Reading mutations in a nanobody against a DUF1653 protein

The target is a DUF1653 domain-containing protein from Katanobacteria: MSHTSQEELQSRIHDACQRVDVSATYFHYKDIDRLKPYKIVSIALDEATEEVCVVYQAQYGERLTWIRTVQDFCSNVEVENVELARFSR

The starting nanobody, numbered sequentially along its chain like the target, is: QVQLVESGGALVQPGGSLRLSCAASGFTSPIDIMRWYRQAPGKEREWVAGMNVVVGIKSYEDSVKGRFTISRDDARNTVYLQMNSLKPEDTAVYYCNVEAEGDYWGQGTQVTVSS

Co-folded model of the target and the binder:
């Protein structure tokens, strides 16, 4: 990896925490009845890419823990010409 | 063997109340989400209410909000649907649904709201 300082990486994490409320419960846009909540486990760096990621855990089923980049987690999706948040509070 | 048994369906007058029960048994994994659906004659089955029993989150279809309440008996794998202020449009077969390892349905209980 090229020279990304720890100060710059910490700044990226700080910015991610402004976009993702780590204390909140989130729902995926396909969960129409909002019965499949996710909790935020942590904000972490991908060692290979240095992308900031959201680690989140399903509060249903097998309680799987998932990961996405903050950019992807916070992105919108288009459904039948309506723009929806991929994950919402 | 997995079983879902609904009960409590009846004929009632408009404005009346009923409490439906769904008793779940035979599941080998924890039940996380229990739901009620209904199907009126000539219509598609529609979702009515649901509960994530692990975290206590409840959700309702808009037309039943304020009139129907989903709840759970802490000591049992039983969920209830308290239906108040019943209207003729609530007439349907009500089905219990459990989401676990798979998607399980009961046989239904008939609710008829008629004067």

All structures and effects described here are computed, not measured by experiment.

The first trial changes the binder's V to G at position 54 and E to L at position 101. V54, in CDR2, rests against target R63, while E101, in CDR3, has no lasting contact. Do these mutations favour or disfavour binding?

Result: They are predicted to favour it, and this design becomes the reference. G54 makes no stable contact and L101 only grazes target E62. Removing a negative charge near E62 may help, as may glycine's backbone freedom, but the two cannot be separated.

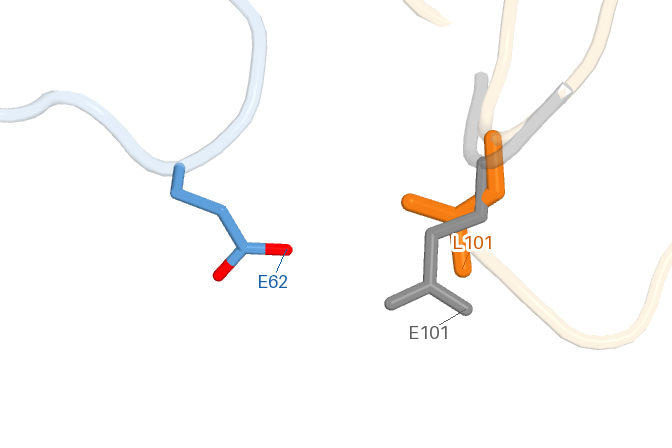
E to L at position 101 near target E62, with the old side chain gray, the new one orange and target residues blue. Here and below, any dashes link polar atoms that lie close in one sampled model; the description keeps to bonds found in a majority of the models.

Next come N to G at position 52 and S to A at position 59, both in CDR2. N52 hydrogen-bonds to the backbone of target L35 and Q59. S59 bonds to the backbone of target D33 and lies against L35. Would this tighten or loosen the grip?

Result: Loosen it greatly, by prediction, with no reliable bound arrangement. Neither new residue has a side chain that can hydrogen-bond, which probably leaves the target's loops unanchored.

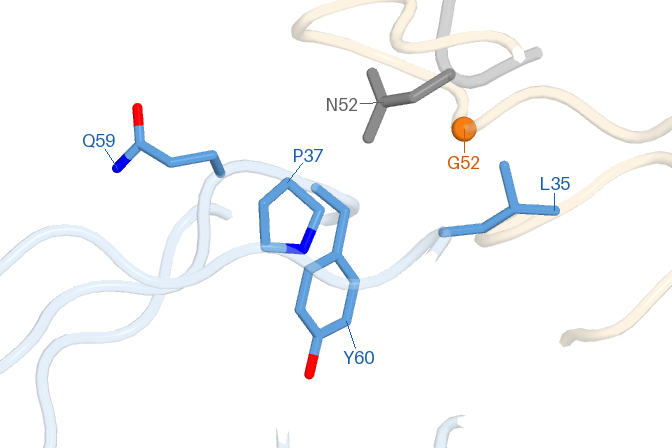
N to G at position 52, with target L35, P37, Q59 and Y60.

Now take V to I at position 55 and I to L at position 57. In CDR2, V55 brushes target P37 and Q59, and I57 sits against P37. Is the pair favourable or unfavourable?

Result: Favourable in the model, and both mutations join the reference. I55 settles against P37, while L57 reaches target F27, L35 and P37. The longer isoleucine and differently branched leucine seem to cover this hydrophobic patch more fully.

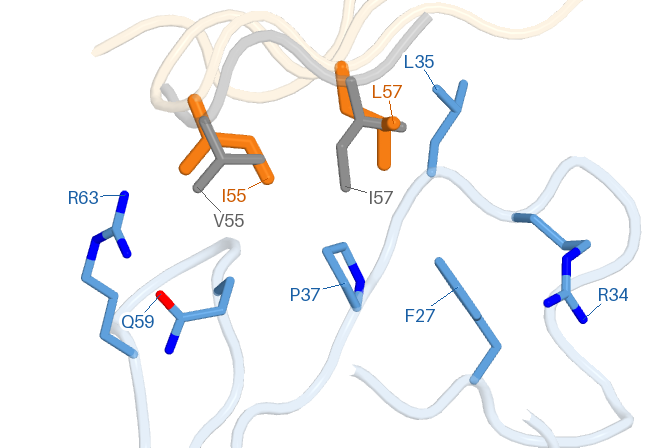
V to I at position 55 and I to L at position 57, with target F27, L35 and P37.

The next trial makes S to I at position 59 and E to Q at position 99. S59 bonds to the target's D33 backbone, and E99, in CDR3, forms a salt bridge with target K36. Does this favour or disfavour binding?

Result: It strongly disfavours predicted binding. I59 still leans on target L35 but loses the hydrogen bond, and neutral Q99 hardly reaches K36. Binder W47 gains a hydrogen bond to D33, apparently too little to replace two polar links.

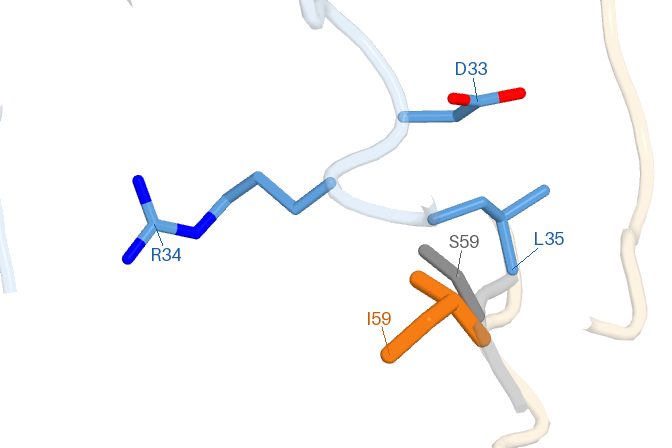
S to I at position 59, with target D33, R34 and L35.

Consider M to V at position 34, in CDR1, and D to T at position 103, in CDR3. Neither old residue touches the target consistently. Would the grip tighten or loosen?

Result: It is expected to tighten, and both mutations are carried forward. The new residues make no regular contact either, so contacts do not explain the gain. An indirect effect on the binder's loops is possible.

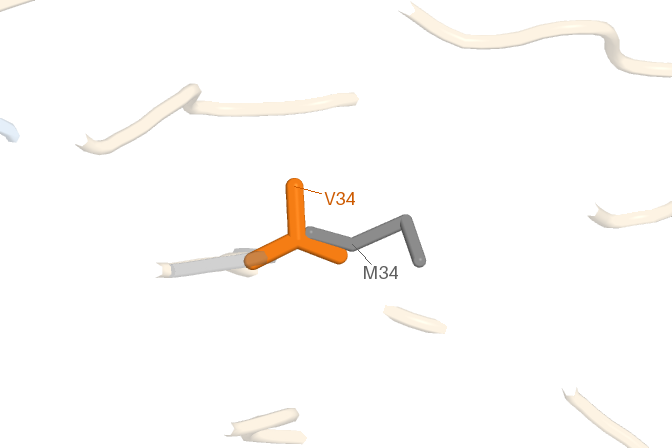
M to V at position 34, with no target residue close enough to draw.

This trial combines G to Q at position 50 with S to N at position 59. G50, in CDR2, just meets target L35, and S59 contacts both L35 and the D33 backbone. Is this favourable or unfavourable?

Result: Highly unfavourable, as computed, with no dependable placement on the target. The reference stands. Both side chains grow, and they may crowd L35 where small residues allow a close approach.

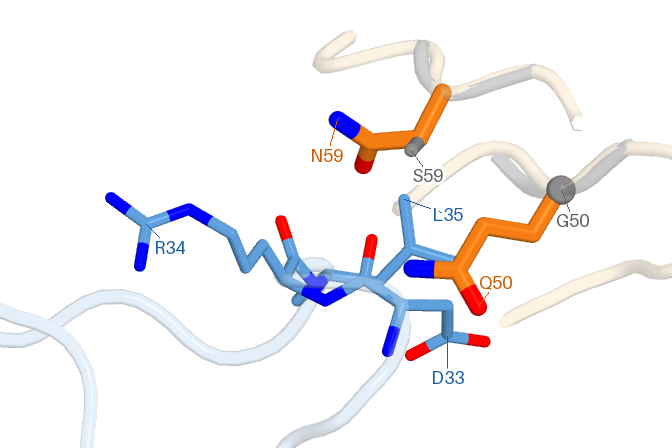
G to Q at position 50 and S to N at position 59, overlaid on the reference pose beside target D33, R34 and L35.

Next are M to W at position 51 and I to L at position 55, both in CDR2. M51 skims target L35, and I55 rests on P37. Do they favour or disfavour binding?

Result: They are predicted to disfavour it heavily. W51 and L55 keep much the same contacts, but binder L57 loses target F27. The bulky tryptophan or the altered branching may distort CDR2, so retaining a residue's own contacts is no guarantee.

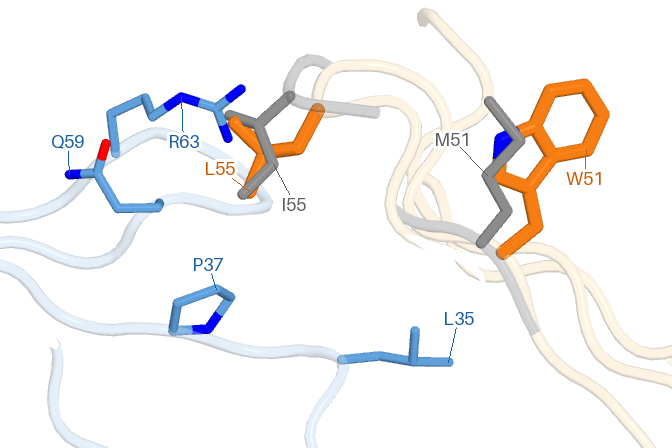
M to W at position 51 and I to L at position 55, with target L35, P37 and Q59.

In CDR1, take I to D at position 33 and R to A at position 35. I33 lies against target L35 and K36. R35 forms a salt bridge with target D33, though it also sits near the positive K36. Would the grip tighten or loosen?

Result: The model has it loosening sharply, and finds no convincing complex. Aspartate might have paired with K36, but losing a hydrophobic contact and a salt bridge probably outweighs that.

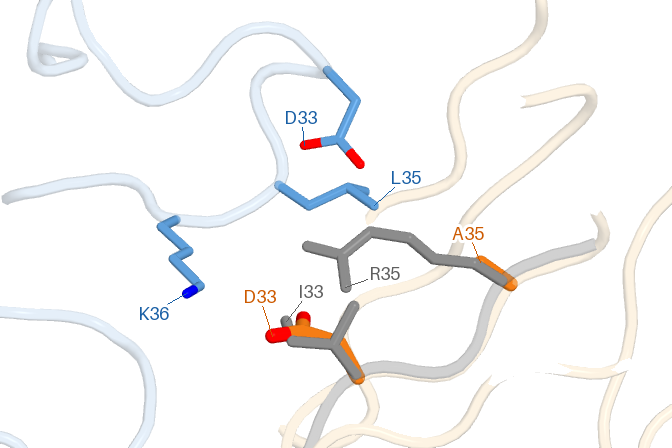
I to D at position 33 and R to A at position 35, overlaid on the reference pose beside target D33, L35 and K36.

Now try R to N at position 35 with S to N at position 59. Both old residues hold target D33, R35 by its charge and S59 by its backbone. Is this favourable or unfavourable?

Result: Very unfavourable for predicted binding. N59 keeps the backbone hydrogen bond but no longer packs against target L35, which N35 only grazes. The missing salt bridge is a likely cause, though the lost packing may contribute.

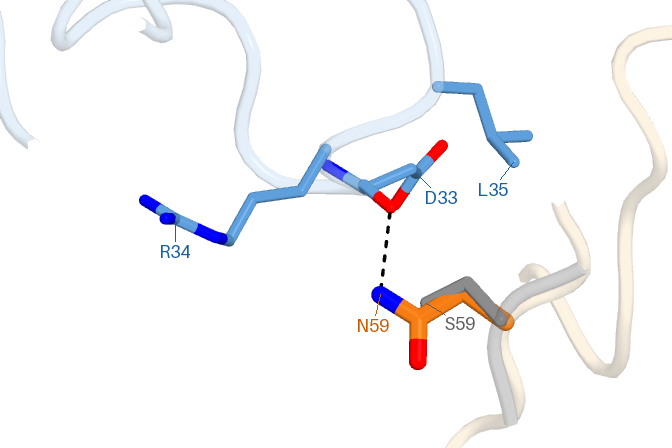
S to N at position 59, with target D33, R34 and L35.

The next pair is D to F at position 32 and M to E at position 51. D32, in CDR1, rests on target Y60 and hydrogen-bonds to the G61 backbone, while M51 lightly touches L35. Does this favour or disfavour binding?

Result: It greatly disfavours binding in the model, and the binder shifts. F32 lies against target G61 and E62 without the hydrogen bond, E51 still skims L35, and binder L57 loses target F27. Either the lost bond or the new charge at 51 could unsettle the fit.

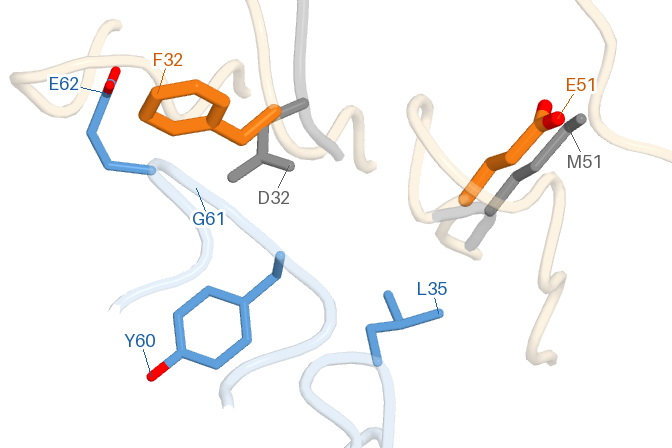
D to F at position 32 and M to E at position 51, with target L35, Y60, G61 and E62.

Take R to H at position 35 and N to F at position 52. R35 pairs with target D33, and N52 bonds to the backbone of target L35 and Q59. Would this tighten or loosen the grip?

Result: Loosen it considerably, by prediction, leaving the binder's placement uncertain. Histidine is shorter than arginine and mostly uncharged, and phenylalanine cannot make asparagine's bonds, so both links are probably lost.

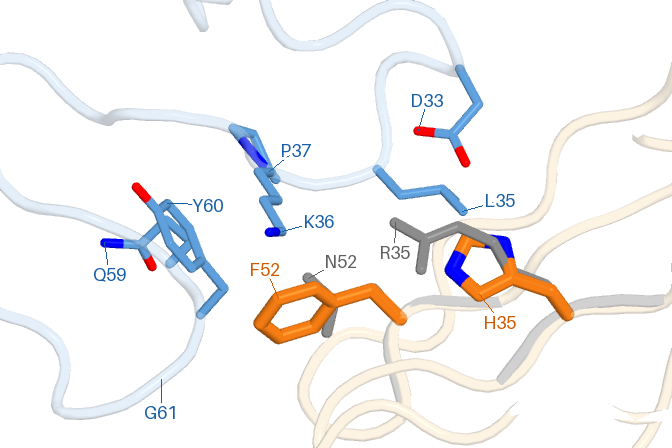
R to H at position 35 and N to F at position 52, overlaid on the reference pose beside target D33, L35 and Q59.

This trial makes G to V at position 54, restoring the starting residue, and L to W at position 57. G54 has no lasting contact, while L57 covers target F27, L35 and P37. Is it favourable or unfavourable?

Result: Markedly unfavourable, as modelled. V54 brushes target Q59 and R63. W57 keeps F27 and bonds to the target's R34 backbone, but gives up L35 and P37, and binder D32 comes off target Y60. The large ring may fit the patch poorly, although valine could share the cost.

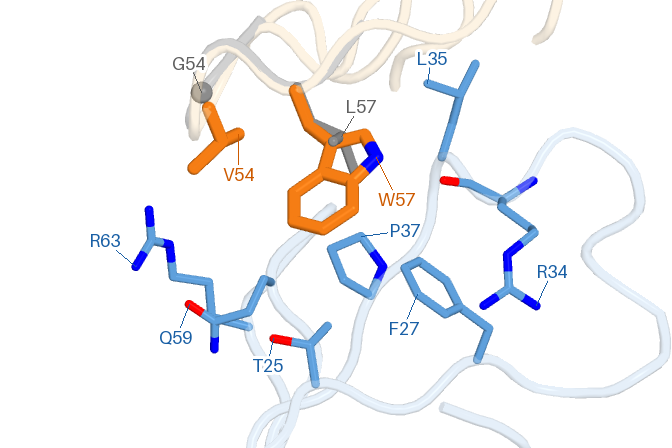
G to V at position 54 and L to W at position 57, with target F27, R34, Q59 and R63.

Next come D to I at position 32 and I to A at position 33. D32 engages target Y60 and G61, and I33 meets L35 and K36. Do these mutations favour or disfavour binding?

Result: They strongly disfavour computed binding, and no trustworthy complex emerges. Isoleucine offers no side-chain hydrogen bond and alanine little surface, so CDR1 probably loses its hold on both target loops.

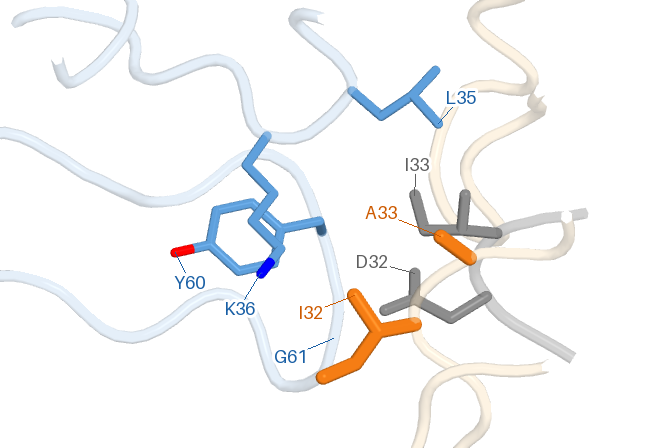
D to I at position 32 and I to A at position 33, with target L35, K36, Y60 and G61.

Consider D to L at position 32 with N to F at position 52. Both old residues bond to target backbone, D32 at G61 and N52 at L35 and Q59. Would the grip tighten or loosen?

Result: It is expected to loosen a great deal, with no clear binding position. Hydrophobic side chains would cover these polar backbone groups without giving them partners, a likely penalty.

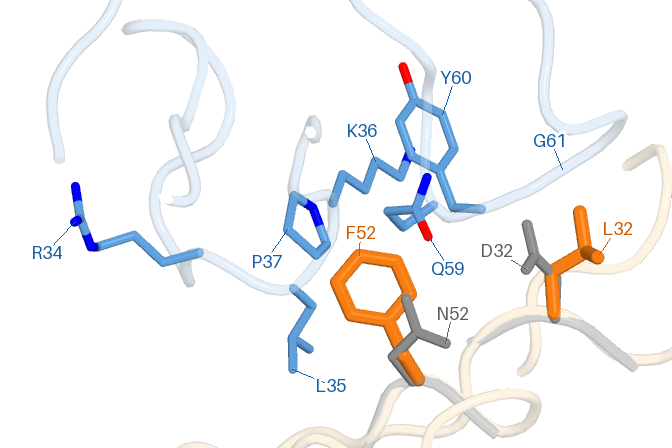
D to L at position 32 and N to F at position 52, overlaid on the reference pose beside target L35, Q59, Y60 and G61.

Now take D to N at position 32 and L to K at position 57. D32 holds target Y60 and G61, and L57 spans F27, L35 and P37. Is the pair favourable or unfavourable?

Result: Very unfavourable in the prediction. N32 touches G61 but loses the hydrogen bond and Y60, and K57 retains only F27. Aspartate's charge may strengthen that bond, and lysine's charged tip seems ill suited to a hydrophobic patch.

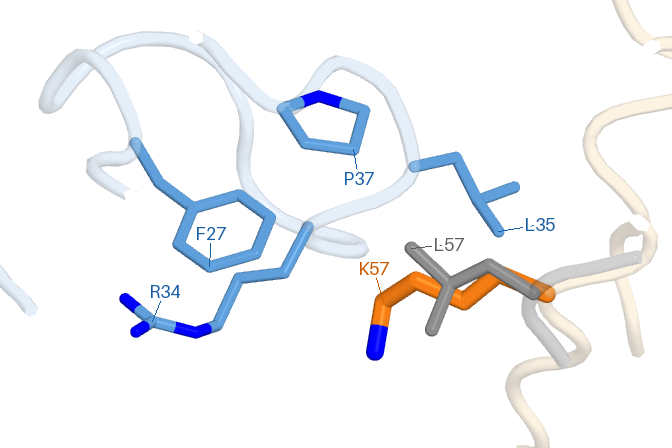
L to K at position 57, with target F27, R34, L35 and P37.

Another trial pairs D to P at position 32 with I to L at position 55. D32 bonds to the target's G61 backbone beside Y60, and I55 sits on P37. Does this favour or disfavour binding?

Result: It is predicted to disfavour binding severely, with no reliable pose. Proline removes the bonding side chain and constrains CDR1. Leucine at 55 also appeared in an earlier setback, so it may contribute.

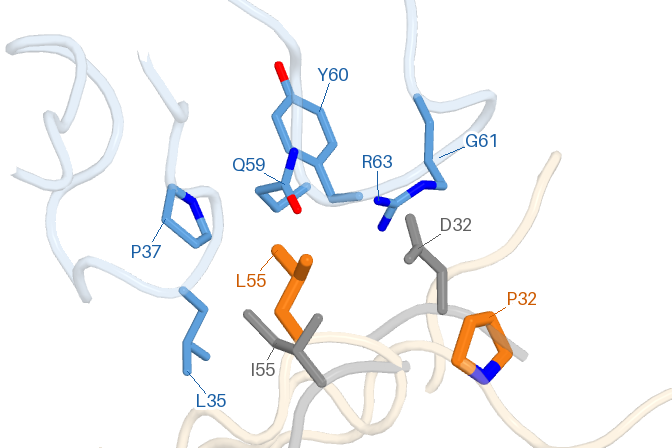
D to P at position 32 and I to L at position 55, overlaid on the reference pose beside target P37, Y60 and G61.

Take G to I at position 50 and S to K at position 59. G50 grazes target L35, while S59 lies against it and bonds to the D33 backbone. Would this tighten or loosen the grip?

Result: Loosen it greatly, according to the model, which cannot place the binder with confidence. As before, enlarging both residues probably leaves too little room for L35.

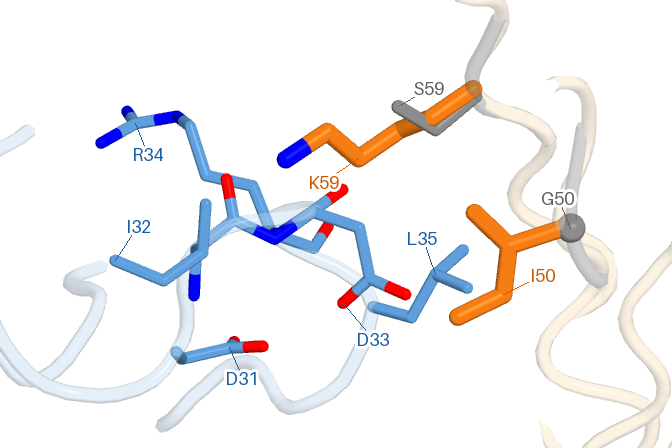
G to I at position 50 and S to K at position 59, overlaid on the reference pose beside target D33, R34 and L35.

The best design is the reference carrying V34, G54, I55, L57, L101 and T103. Its predicted binding is far better than the start's, although its modelled interface is only moderately confident.

Its sequence is: QVQLVESGGALVQPGGSLRLSCAASGFTSPIDIVRWYRQAPGKEREWVAGMNVGIGLKSYEDSVKGRFTISRDDARNTVYLQMNSLKPEDTAVYYCNVEALGTYWGQGTQVTVSS

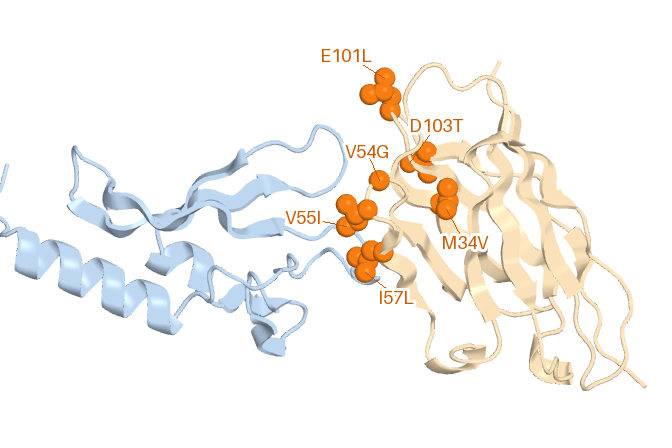
The whole final complex, with the target pale blue, the binder pale orange and side chains that differ from the start as orange spheres.

Because the mutations came in pairs, preferences at single positions remain inferences. The predictions favour polar anchors on the target's loop backbone: binder D32 for target G61, N52 for target L35 and Q59, and a small S59 for target D33. They also favour keeping two salt bridges, binder R35 with target D33 and binder E99 with target K36.

Around these, the predictions favour medium-sized aliphatic side chains: binder I33 against target L35 and K36, I55 on P37, and L57 across F27, L35 and P37. Framework W47, never varied, rests on target D33, and the favoured design has glycine at 50 and 54. They argue against trading the polar anchors for hydrophobic residues, neutralising the salt bridges, enlarging 50 and 59 together, or putting a large ring or a charge at 51 or 57.